User: A phenylalanine on a loop, near a β-strand, marks this site on a glutaredoxin domain-containing protein from Candidatus Pacearchaeota. The binder is a nanobody.

Target: MKIALYSIPNCIHAEAFKIFLKKNNLPHKEIKINNENIHELRKLSFQDKISILKVTKSHGITIFTGFNEYSLNLNIIEHIKKYNPKIRT

Starting nanobody: EVQLVESGGGLVQAGGSLGLSCSASGLTFYIPESGWYRQAPGKQREFVARIKSDGSTYYADTVKGRFTISRDNAKNTVYLQMNSLKPEDTAVYYCSSGDQFNVFYWGQGTLVTVSS

The predicted pose of the binder on its target:
Amino acid sequence: MKIALYSIPNCIHAEAFKIFLKKNNLPHKEIKINNENIHELRKLSFQDKISILKVTKSHGITIFTGFNEYSLNLNIIEHIKKYNPKIRT
Amino acid sequence: EVQLVESGGGLVQAGGSLGLSCSASGLTFYIPESGWYRQAPGKQREFVARIKSDGSTYYADTVKGRFTISRDNAKNTVYLQMNSLKPEDTAVYYCSSGDQFNVFYWGQGTLVTVSS
Repeated sequence: MKIALYSIPNCIHAEAFKIFLKKNNLPHKEIKINNENIHELRKLSFQDKISILKVTKSHGITIFTGFNEYSLNLNIIEHIKKYNPKIRT
Repeated sequence: EVQLVESGGGLVQAGGSLGLSCSASGLTFYIPESGWYRQAPGKQREFVARIKSDGSTYYADTVKGRFTISRDNAKNTVYLQMNSLKPEDTAVYYCSSGDQFNVFYWGQGTLVTVSS
């Protein structure tokens, strides 16, 4: 599983993504959005105003448009538990 | 966990037809928008078709009149009917769906090869 944060400058969603990733010990690559790469947001999420998290798995790619902890838990944390079950506690 | 699986790719002769399917599993929410994209070797991924929950459809100019996107909400499946295929339609075709939380899911793709 590979994680990339496409961060817009001064975006509260980008900061929330970073806090979530740090809390869960999930390494990521940060791609800072500028005029040369802003089209990547449009390709991936059909908008260019909100930071996104791109998660690549063996079966596909999931794009989170803005921070939503429910969606992140469902698609990332539950995935890790299923394929890499950790000892309780 | 939501997972998209494309199927129906293969080898087809120019002028022929091919139907692609995109099945979604693990859905517990409403999907307002789905679409097809394609990437030919050495090219950027490009838009092919999109369908919204209200039934509105949108097509790239290069496929308009030849391709039809449709959706079966009961089966959580999106289709792309491709008619009058040309060698330039050769690409890996990707399905994408967005949910009500603006999460977008992409499949692994299915290869379509159109021979002359």

How do they meet?

Model: Every structure here, and every rise, fall or unchanged result, is a computational estimate rather than a measurement. Numbering is sequential along each chain, with no antibody scheme.

The binder's CDR3 residues Asn102 and Phe104 and framework Trp106 pair backbone to backbone with the target strand at Thr65, Ile63 and Ile61. The target's loop phenylalanine, Phe46, meets binder Tyr37, Phe104 and Trp106.

User: What happens with p.Phe104Gly and p.Tyr105Asp in the binder?

Model: Phe104 rests against target Ser45 and Phe46, and Tyr105 against target Thr62. Computed binding goes down sharply. The mutant cannot be placed reliably, perhaps because removing both rings strips away packing while glycine loosens the paired backbone.

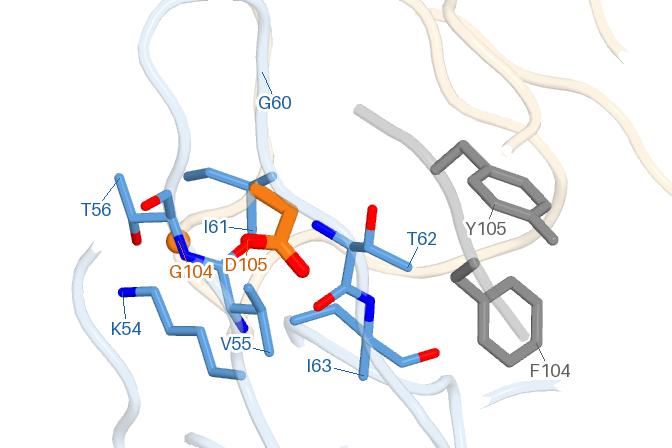
The edits p.Phe104Gly and p.Tyr105Asp are laid onto the earlier pose near target Ile61, Thr62 and Ile63, with old side chains gray, new ones orange and target residues blue. Throughout, dashed lines are the polar contacts of just the one model drawn; only those that persist from model to model count as bonds in the text.

User: And p.Phe104Trp with p.Tyr105Ser?

Model: These replace the same rings, beside target Ser45, Phe46 and Thr62. The predicted effect is strongly negative. No dependable pose emerges, so excess bulk at 104 cannot be told apart from lost packing at 105.

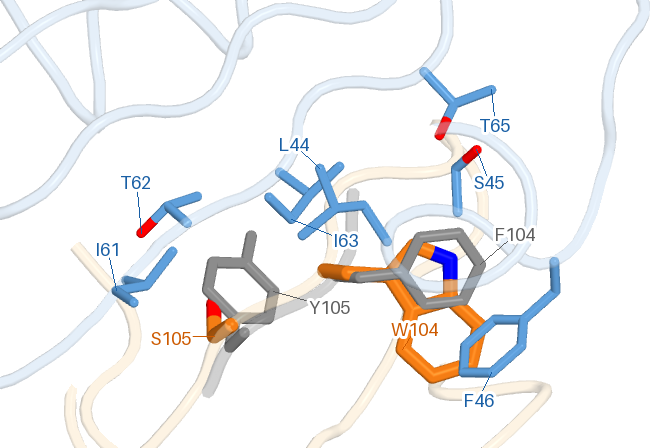
The edits p.Phe104Trp and p.Tyr105Ser appear near target Phe46 and Thr62.

User: What about p.Phe29Leu with p.Gly98Leu?

Model: Phe29, in CDR1, touches target Leu74, while Gly98, in CDR3, has no lasting target contact. The pair is predicted to boost binding, and this mutant becomes the parent sequence, the basis for further edits and comparisons.

Leu29 reaches target Tyr70 as well as Leu74, and binder Tyr105 and the Val2 backbone gain hydrogen bonds to target Asn75. Leu98 has no steady partner on the target, so any contribution is probably indirect, through the shape of CDR3.

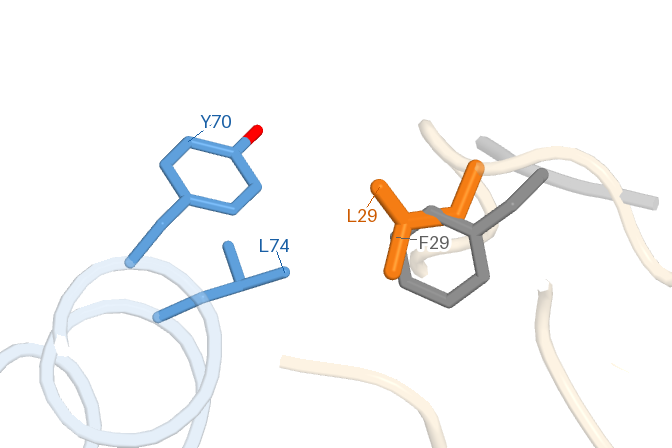
The edit p.Phe29Leu is shown with target Tyr70 and Leu74.

User: How do p.Val103Ile and p.Tyr105Phe fare?

Model: Val103 lies against target Phe64, and Tyr105 now engages target Thr62 and Asn75. Together the edits are predicted to destabilize the complex greatly. The pose is uncertain, but phenylalanine lacks the hydroxyl for hydrogen bonding, and isoleucine may crowd the strand.

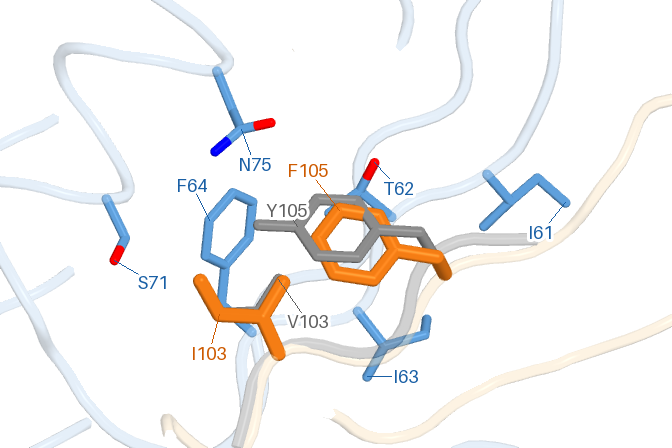
The edits p.Val103Ile and p.Tyr105Phe appear with target Thr62, Phe64 and Asn75.

User: What of p.Thr28Ala with p.Tyr105Asn?

Model: Thr28, in CDR1, only grazes target Tyr70 and Leu74, whereas Tyr105 holds target Thr62 and Asn75. Computed binding falls steeply, leaving no trustworthy placement. Asparagine can form hydrogen bonds, but may be too short to stand in for tyrosine.

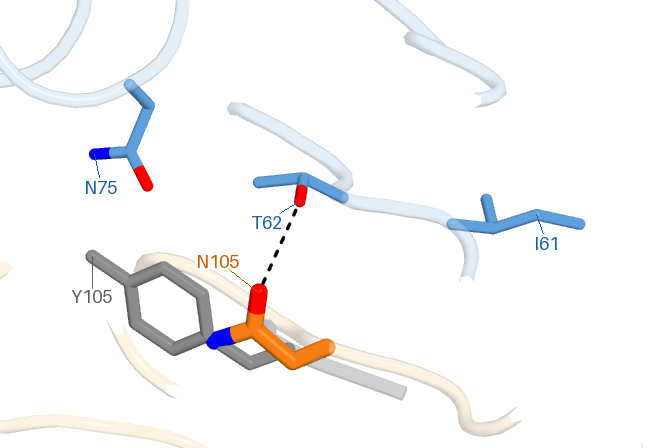
The edit p.Tyr105Asn is drawn beside target Thr62 and Asn75.

User: What does the reversion p.Leu29Phe do?

Model: Leu29 contacts target Tyr70 and Leu74. The predicted effect is neutral, and leucine stays. The restored ring makes no persistent contact, which suggests that the earlier gain owes more to Leu98, still present here, than to Leu29.

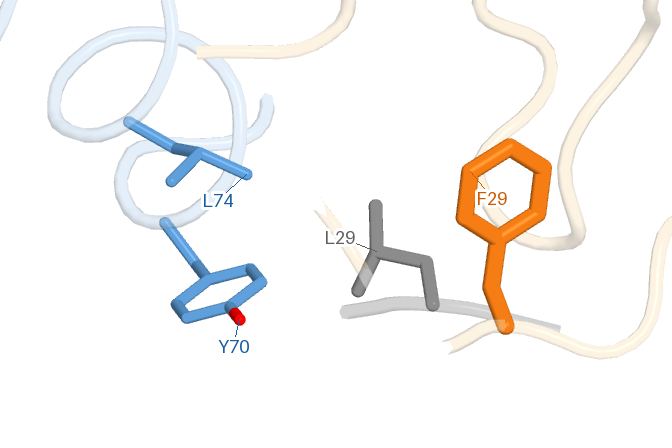
The edit p.Leu29Phe is shown near target Tyr70 and Leu74.

User: And p.Phe104Tyr?

Model: In the parent sequence, Phe104 sits against target Phe46 and Ile63 and pairs with the Ile63 backbone. Computed binding goes up, and the edit is carried forward. Tyr104 keeps those contacts and adds target Ser45. A ring with a polar tip plausibly suits this spot, where hydrophobic side chains adjoin a serine.

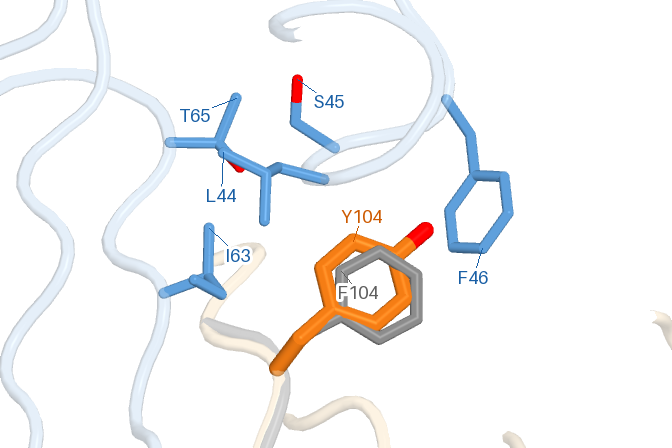
The edit p.Phe104Tyr appears with target Ser45, Phe46 and Ile63.

User: How does p.Leu29Phe behave alongside Tyr104?

Model: Here Leu29 touches target Leu74. Computed binding is essentially unchanged, so the parent sequence stands. Phe29 meets the same leucine, while binder Tyr105 loses some contact with target Asn75. Either hydrophobic side chain seems acceptable at 29.

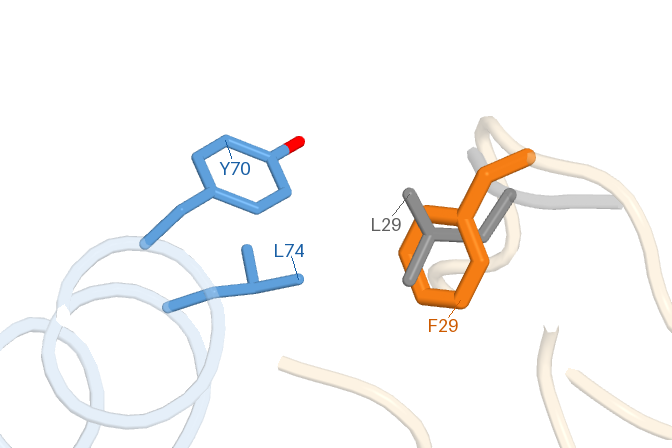
The edit p.Leu29Phe is drawn with target Tyr70 and Leu74.

User: What about p.Tyr104His?

Model: Tyr104 lies against target Ser45, Phe46 and Ile63. The predicted effect is about neutral, and tyrosine is retained. His104 keeps the Phe46 contact and backbone pairing but gives up the other packing, and binder Asn102 loses a hydrogen bond to target Thr65. A smaller polar ring apparently serves, so touching Ser45 is unlikely to be essential.

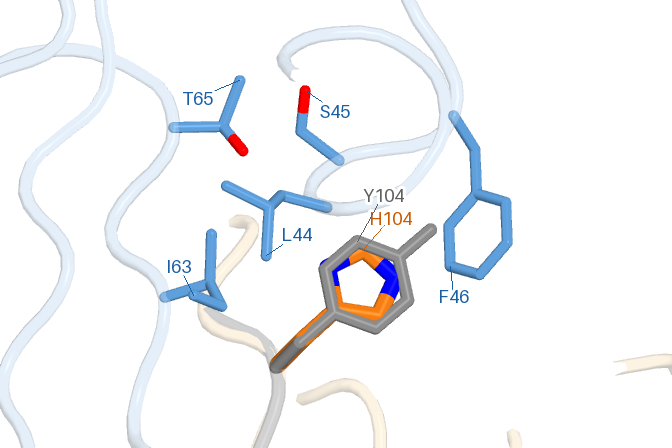
The edit p.Tyr104His is shown beside target Ser45, Phe46 and Ile63.

User: And the same substitution next door, p.Tyr105His?

Model: Tyr105 leans on target Thr62 and Asn75, hydrogen bonding to the latter. This edit is predicted to diminish binding. His105 only brushes target Ile61, Thr62 and Asn75, and binder Asn102 loses a hydrogen bond to target Thr65. Histidine probably lacks the reach to span from the target's strand to its helix.

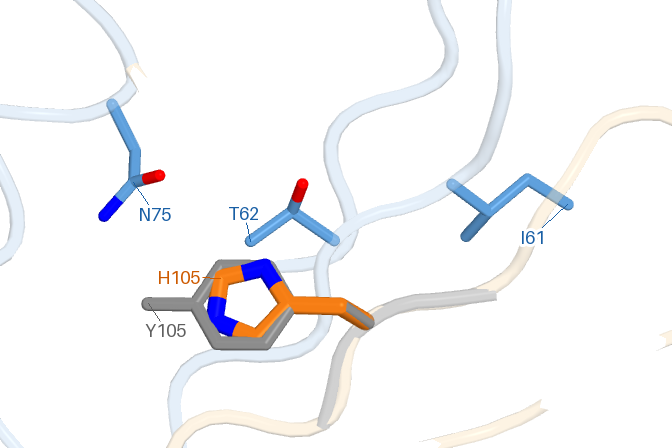
The edit p.Tyr105His appears near target Ile61, Thr62 and Asn75.

User: What if p.Phe101Asn accompanies p.Tyr105His?

Model: Phe101, in CDR3, contacts target Asn68 and Tyr70, while Tyr105 spans target Thr62 and Asn75. Computed binding goes far down. Asn101 hydrogen bonds to target Ser71, but His105 makes only faint contact and binder Asn102 loses its backbone bonds to target Thr65. The drop exceeds that for His105 alone, suggesting that Asn101 helps fray the strand pairing in this setting.

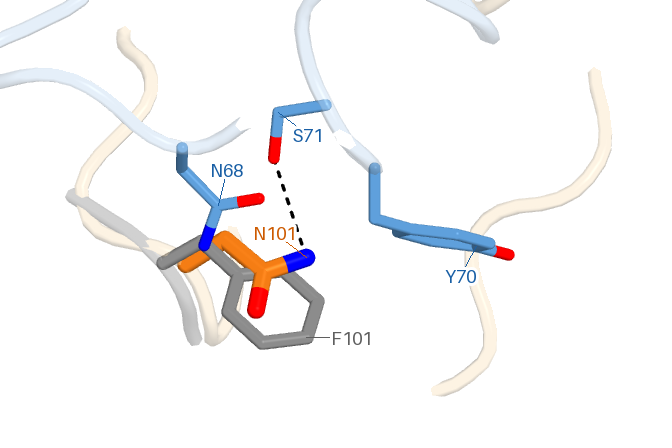
The edit p.Phe101Asn is drawn with target Asn68, Tyr70 and Ser71.

User: How about p.Leu29Phe with p.Tyr105Trp?

Model: Leu29 meets target Leu74, and Tyr105 meets target Thr62 and Asn75. The predicted effect is severely negative, with no reliable arrangement of the chains. Since p.Leu29Phe alone is neutral in this parent sequence, tryptophan is the likely cause, perhaps because it is too broad and lacks the hydroxyl.

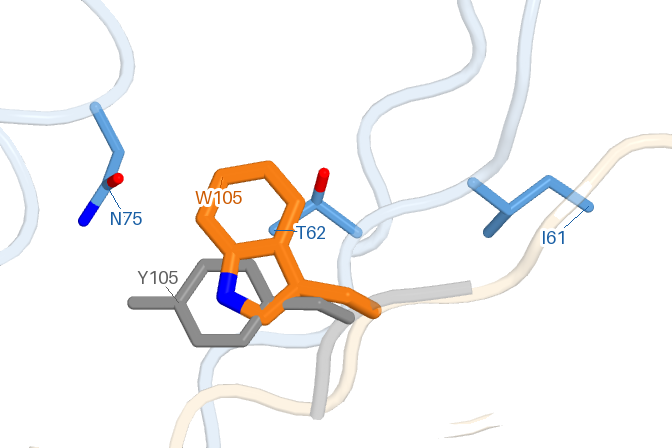
The edit p.Tyr105Trp is shown with target Thr62 and Asn75.

User: What comes of p.Leu29Val and p.Phe101Tyr?

Model: Leu29 touches target Leu74, and Phe101 touches target Asn68 and Tyr70. Computed binding holds about level, and neither edit is kept. Tyr101 preserves the ring's contacts, Val29 only skims the target helix, and binder Val2 loses its bond to target Asn75. This edge of the interface seems tolerant.

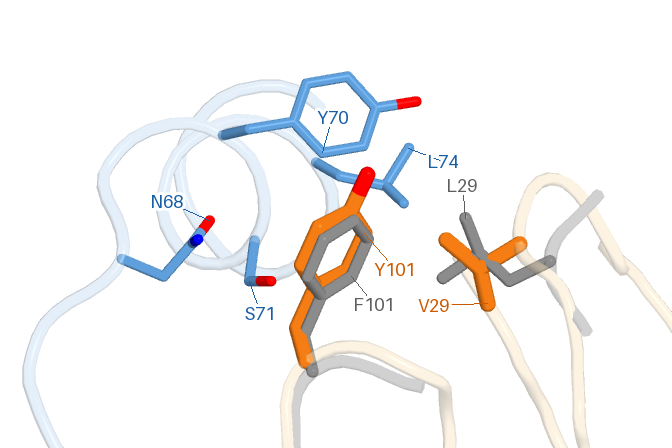
The edits p.Phe101Tyr and p.Leu29Val appear near target Asn68, Tyr70 and Leu74.

User: And p.Phe101Asn with p.Asn102Leu?

Model: Phe101 lies against target Asn68 and Tyr70, and Asn102 bonds through its backbone to target Thr65. The edits are predicted to stabilize the complex, and both enter the parent sequence.

Asn101 touches target Asn68 and hydrogen bonds to target Ser71, Leu102 keeps the backbone bonds, and binder Thr28 gains a hydrogen bond to target Tyr70. Leucine may favor strand geometry while asparagine adds a polar contact. Neither edit appears alone, however, and Asn101 seems costly alongside His105, so the credit belongs to the pair.

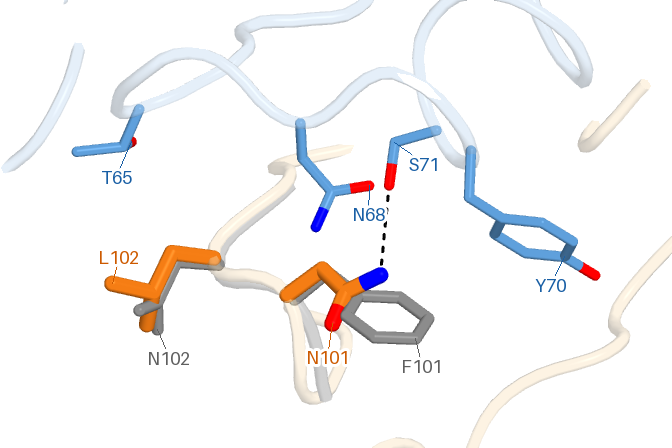
The edits p.Phe101Asn and p.Asn102Leu are shown with target Thr65, Asn68, Tyr70 and Ser71.

User: What do p.Leu29Val and p.Tyr104Asn do?

Model: Leu29 now rests on target Tyr70, and Tyr104 on target Ser45, Phe46 and Ile63. Computed binding goes down. Asn104 retains only its backbone pairing, Val29 makes glancing contact, and binder Val2, Thr28 and Leu102 each lose hydrogen bonding to the target. The missing ring is the likelier cause, given that Val29 is tolerated in another mutant.

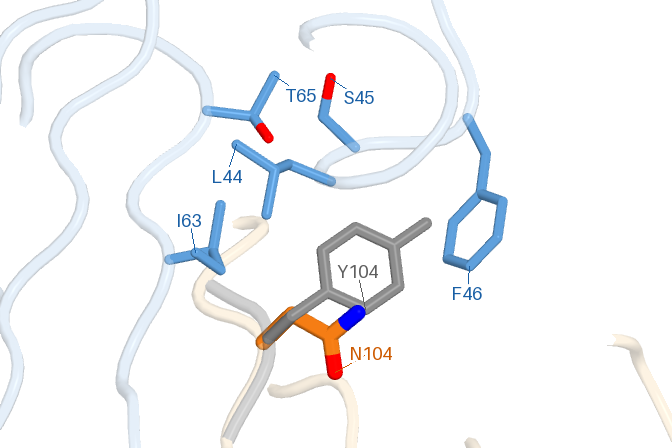
The edit p.Tyr104Asn is drawn near target Ser45, Phe46 and Ile63.

User: What about p.Leu29Lys with p.Tyr105Gly?

Model: Leu29 contacts target Tyr70, while Tyr105 bridges target Thr62 and Asn75. This pair is predicted to diminish binding greatly, and the mutant has no well-defined pose. Glycine removes the bridging side chain, a plausible cause, though the new charge at 29 may contribute.

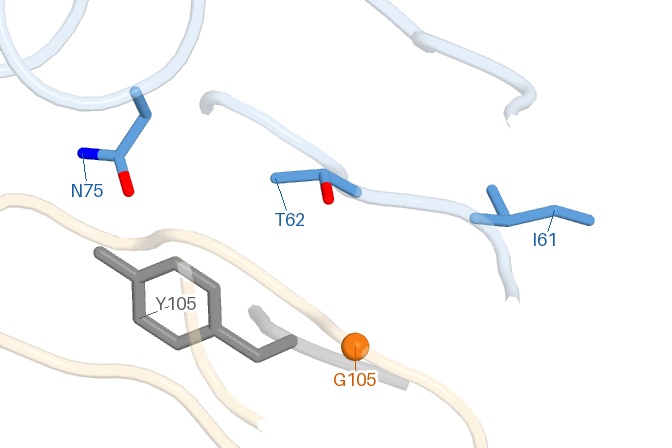
The edit p.Tyr105Gly appears beside target Thr62 and Asn75.

User: And p.Tyr104Asn with p.Tyr105Phe?

Model: Tyr104 covers target Ser45, Phe46 and Ile63, and Tyr105 touches target Thr62 and bonds to target Asn75. A large negative effect is predicted. Asn104 keeps just its backbone pairing, Phe105 stays in contact but loses the hydrogen bond, and binder Leu102 loses a bond to target Thr65. The fall is greater than in the other Asn104 mutant, hinting that the Tyr105 hydroxyl matters.

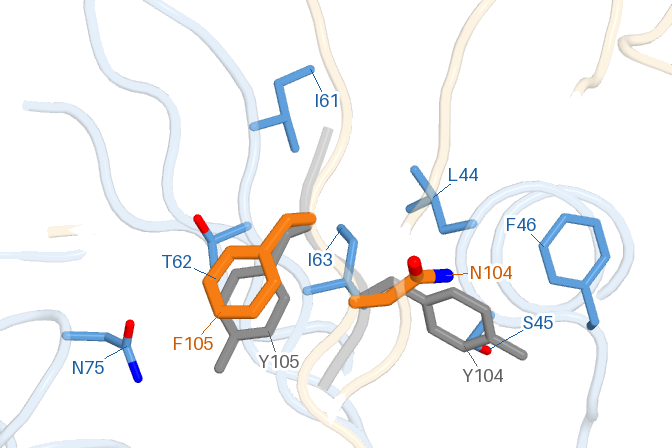
The edits p.Tyr104Asn and p.Tyr105Phe are drawn with target Phe46, Thr62 and Asn75.

User: How do p.Leu102Ile and p.Tyr104Gln fare?

Model: Leu102 bonds through its backbone to target Thr65, and Tyr104 nestles against target Ser45, Phe46 and Ile63. The combination is predicted to destabilize the complex severely. Both positions stay paired with the strand, but Ile102 loses the additional bond to Thr65 and Gln104 loses the ring's packing. A flexible amide probably covers this surface poorly, although the edits cannot be separated.

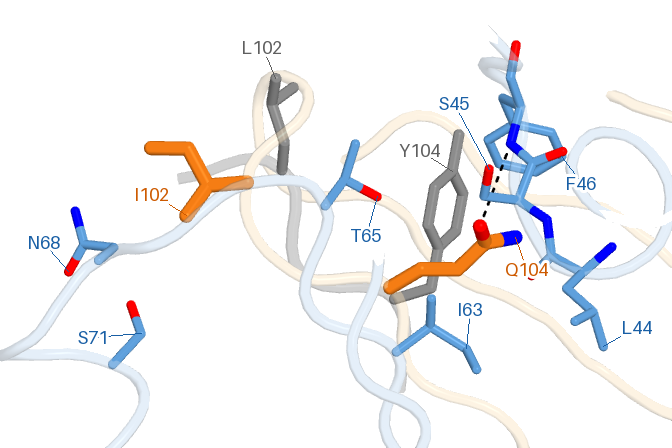
The edits p.Tyr104Gln and p.Leu102Ile appear with target Phe46, Ile63 and Thr65.

User: What happens with p.Thr28Asn and p.Tyr104Lys?

Model: Thr28 hydrogen bonds to target Tyr70, and Tyr104 contacts target Ser45, Phe46 and Ile63. Computed binding drops steeply. Asn28 has no stable contact, Lys104 keeps only backbone pairing, and binder Leu102 loses a bond to target Thr65. Lysine seems a poor substitute for a flat ring, though the loss at 28 may share the blame.

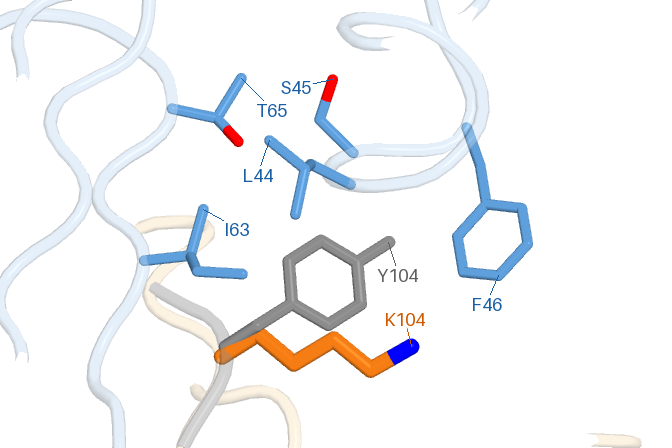
The edit p.Tyr104Lys is shown near target Ser45, Phe46 and Ile63.

User: Which design comes out best overall?

Model: The one carrying p.Phe29Leu, p.Gly98Leu, p.Phe101Asn, p.Asn102Leu and p.Phe104Tyr. Its computed binding is far above that of the start, and its interface is confidently predicted.

Final nanobody: EVQLVESGGGLVQAGGSLGLSCSASGLTLYIPESGWYRQAPGKQREFVARIKSDGSTYYADTVKGRFTISRDNAKNTVYLQMNSLKPEDTAVYYCSSLDQNLVYYWGQGTLVTVSS

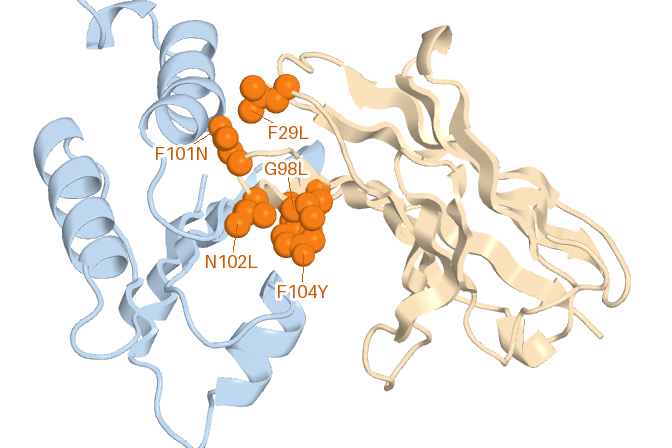
The whole final complex is shown with the target pale blue, the binder pale orange and side chains that differ from the start as orange spheres.

User: So what does this target want from a binder?

Model: The predictions favor a binder strand, residues 102 to 106, paired with target Ile61, Ile63 and Thr65. At binder position 104 they favor a polar aromatic ring, tyrosine or histidine, against target Phe46. At 105 they favor tyrosine, which reaches both target Thr62 and Asn75. Every mutant replacing it has lower computed binding.

Binder Asn101 and Leu102 are favored together, and Leu98 probably helps indirectly, while position 29 accepts leucine or phenylalanine. Framework contacts, including binder Glu1's salt bridge to target Lys57, are present but untested.

The predictions argue against non-aromatic residues at 104, against shortening, enlarging or removing the hydroxyl of Tyr105, and against edits that break the backbone pairing, though much of that evidence comes from paired edits.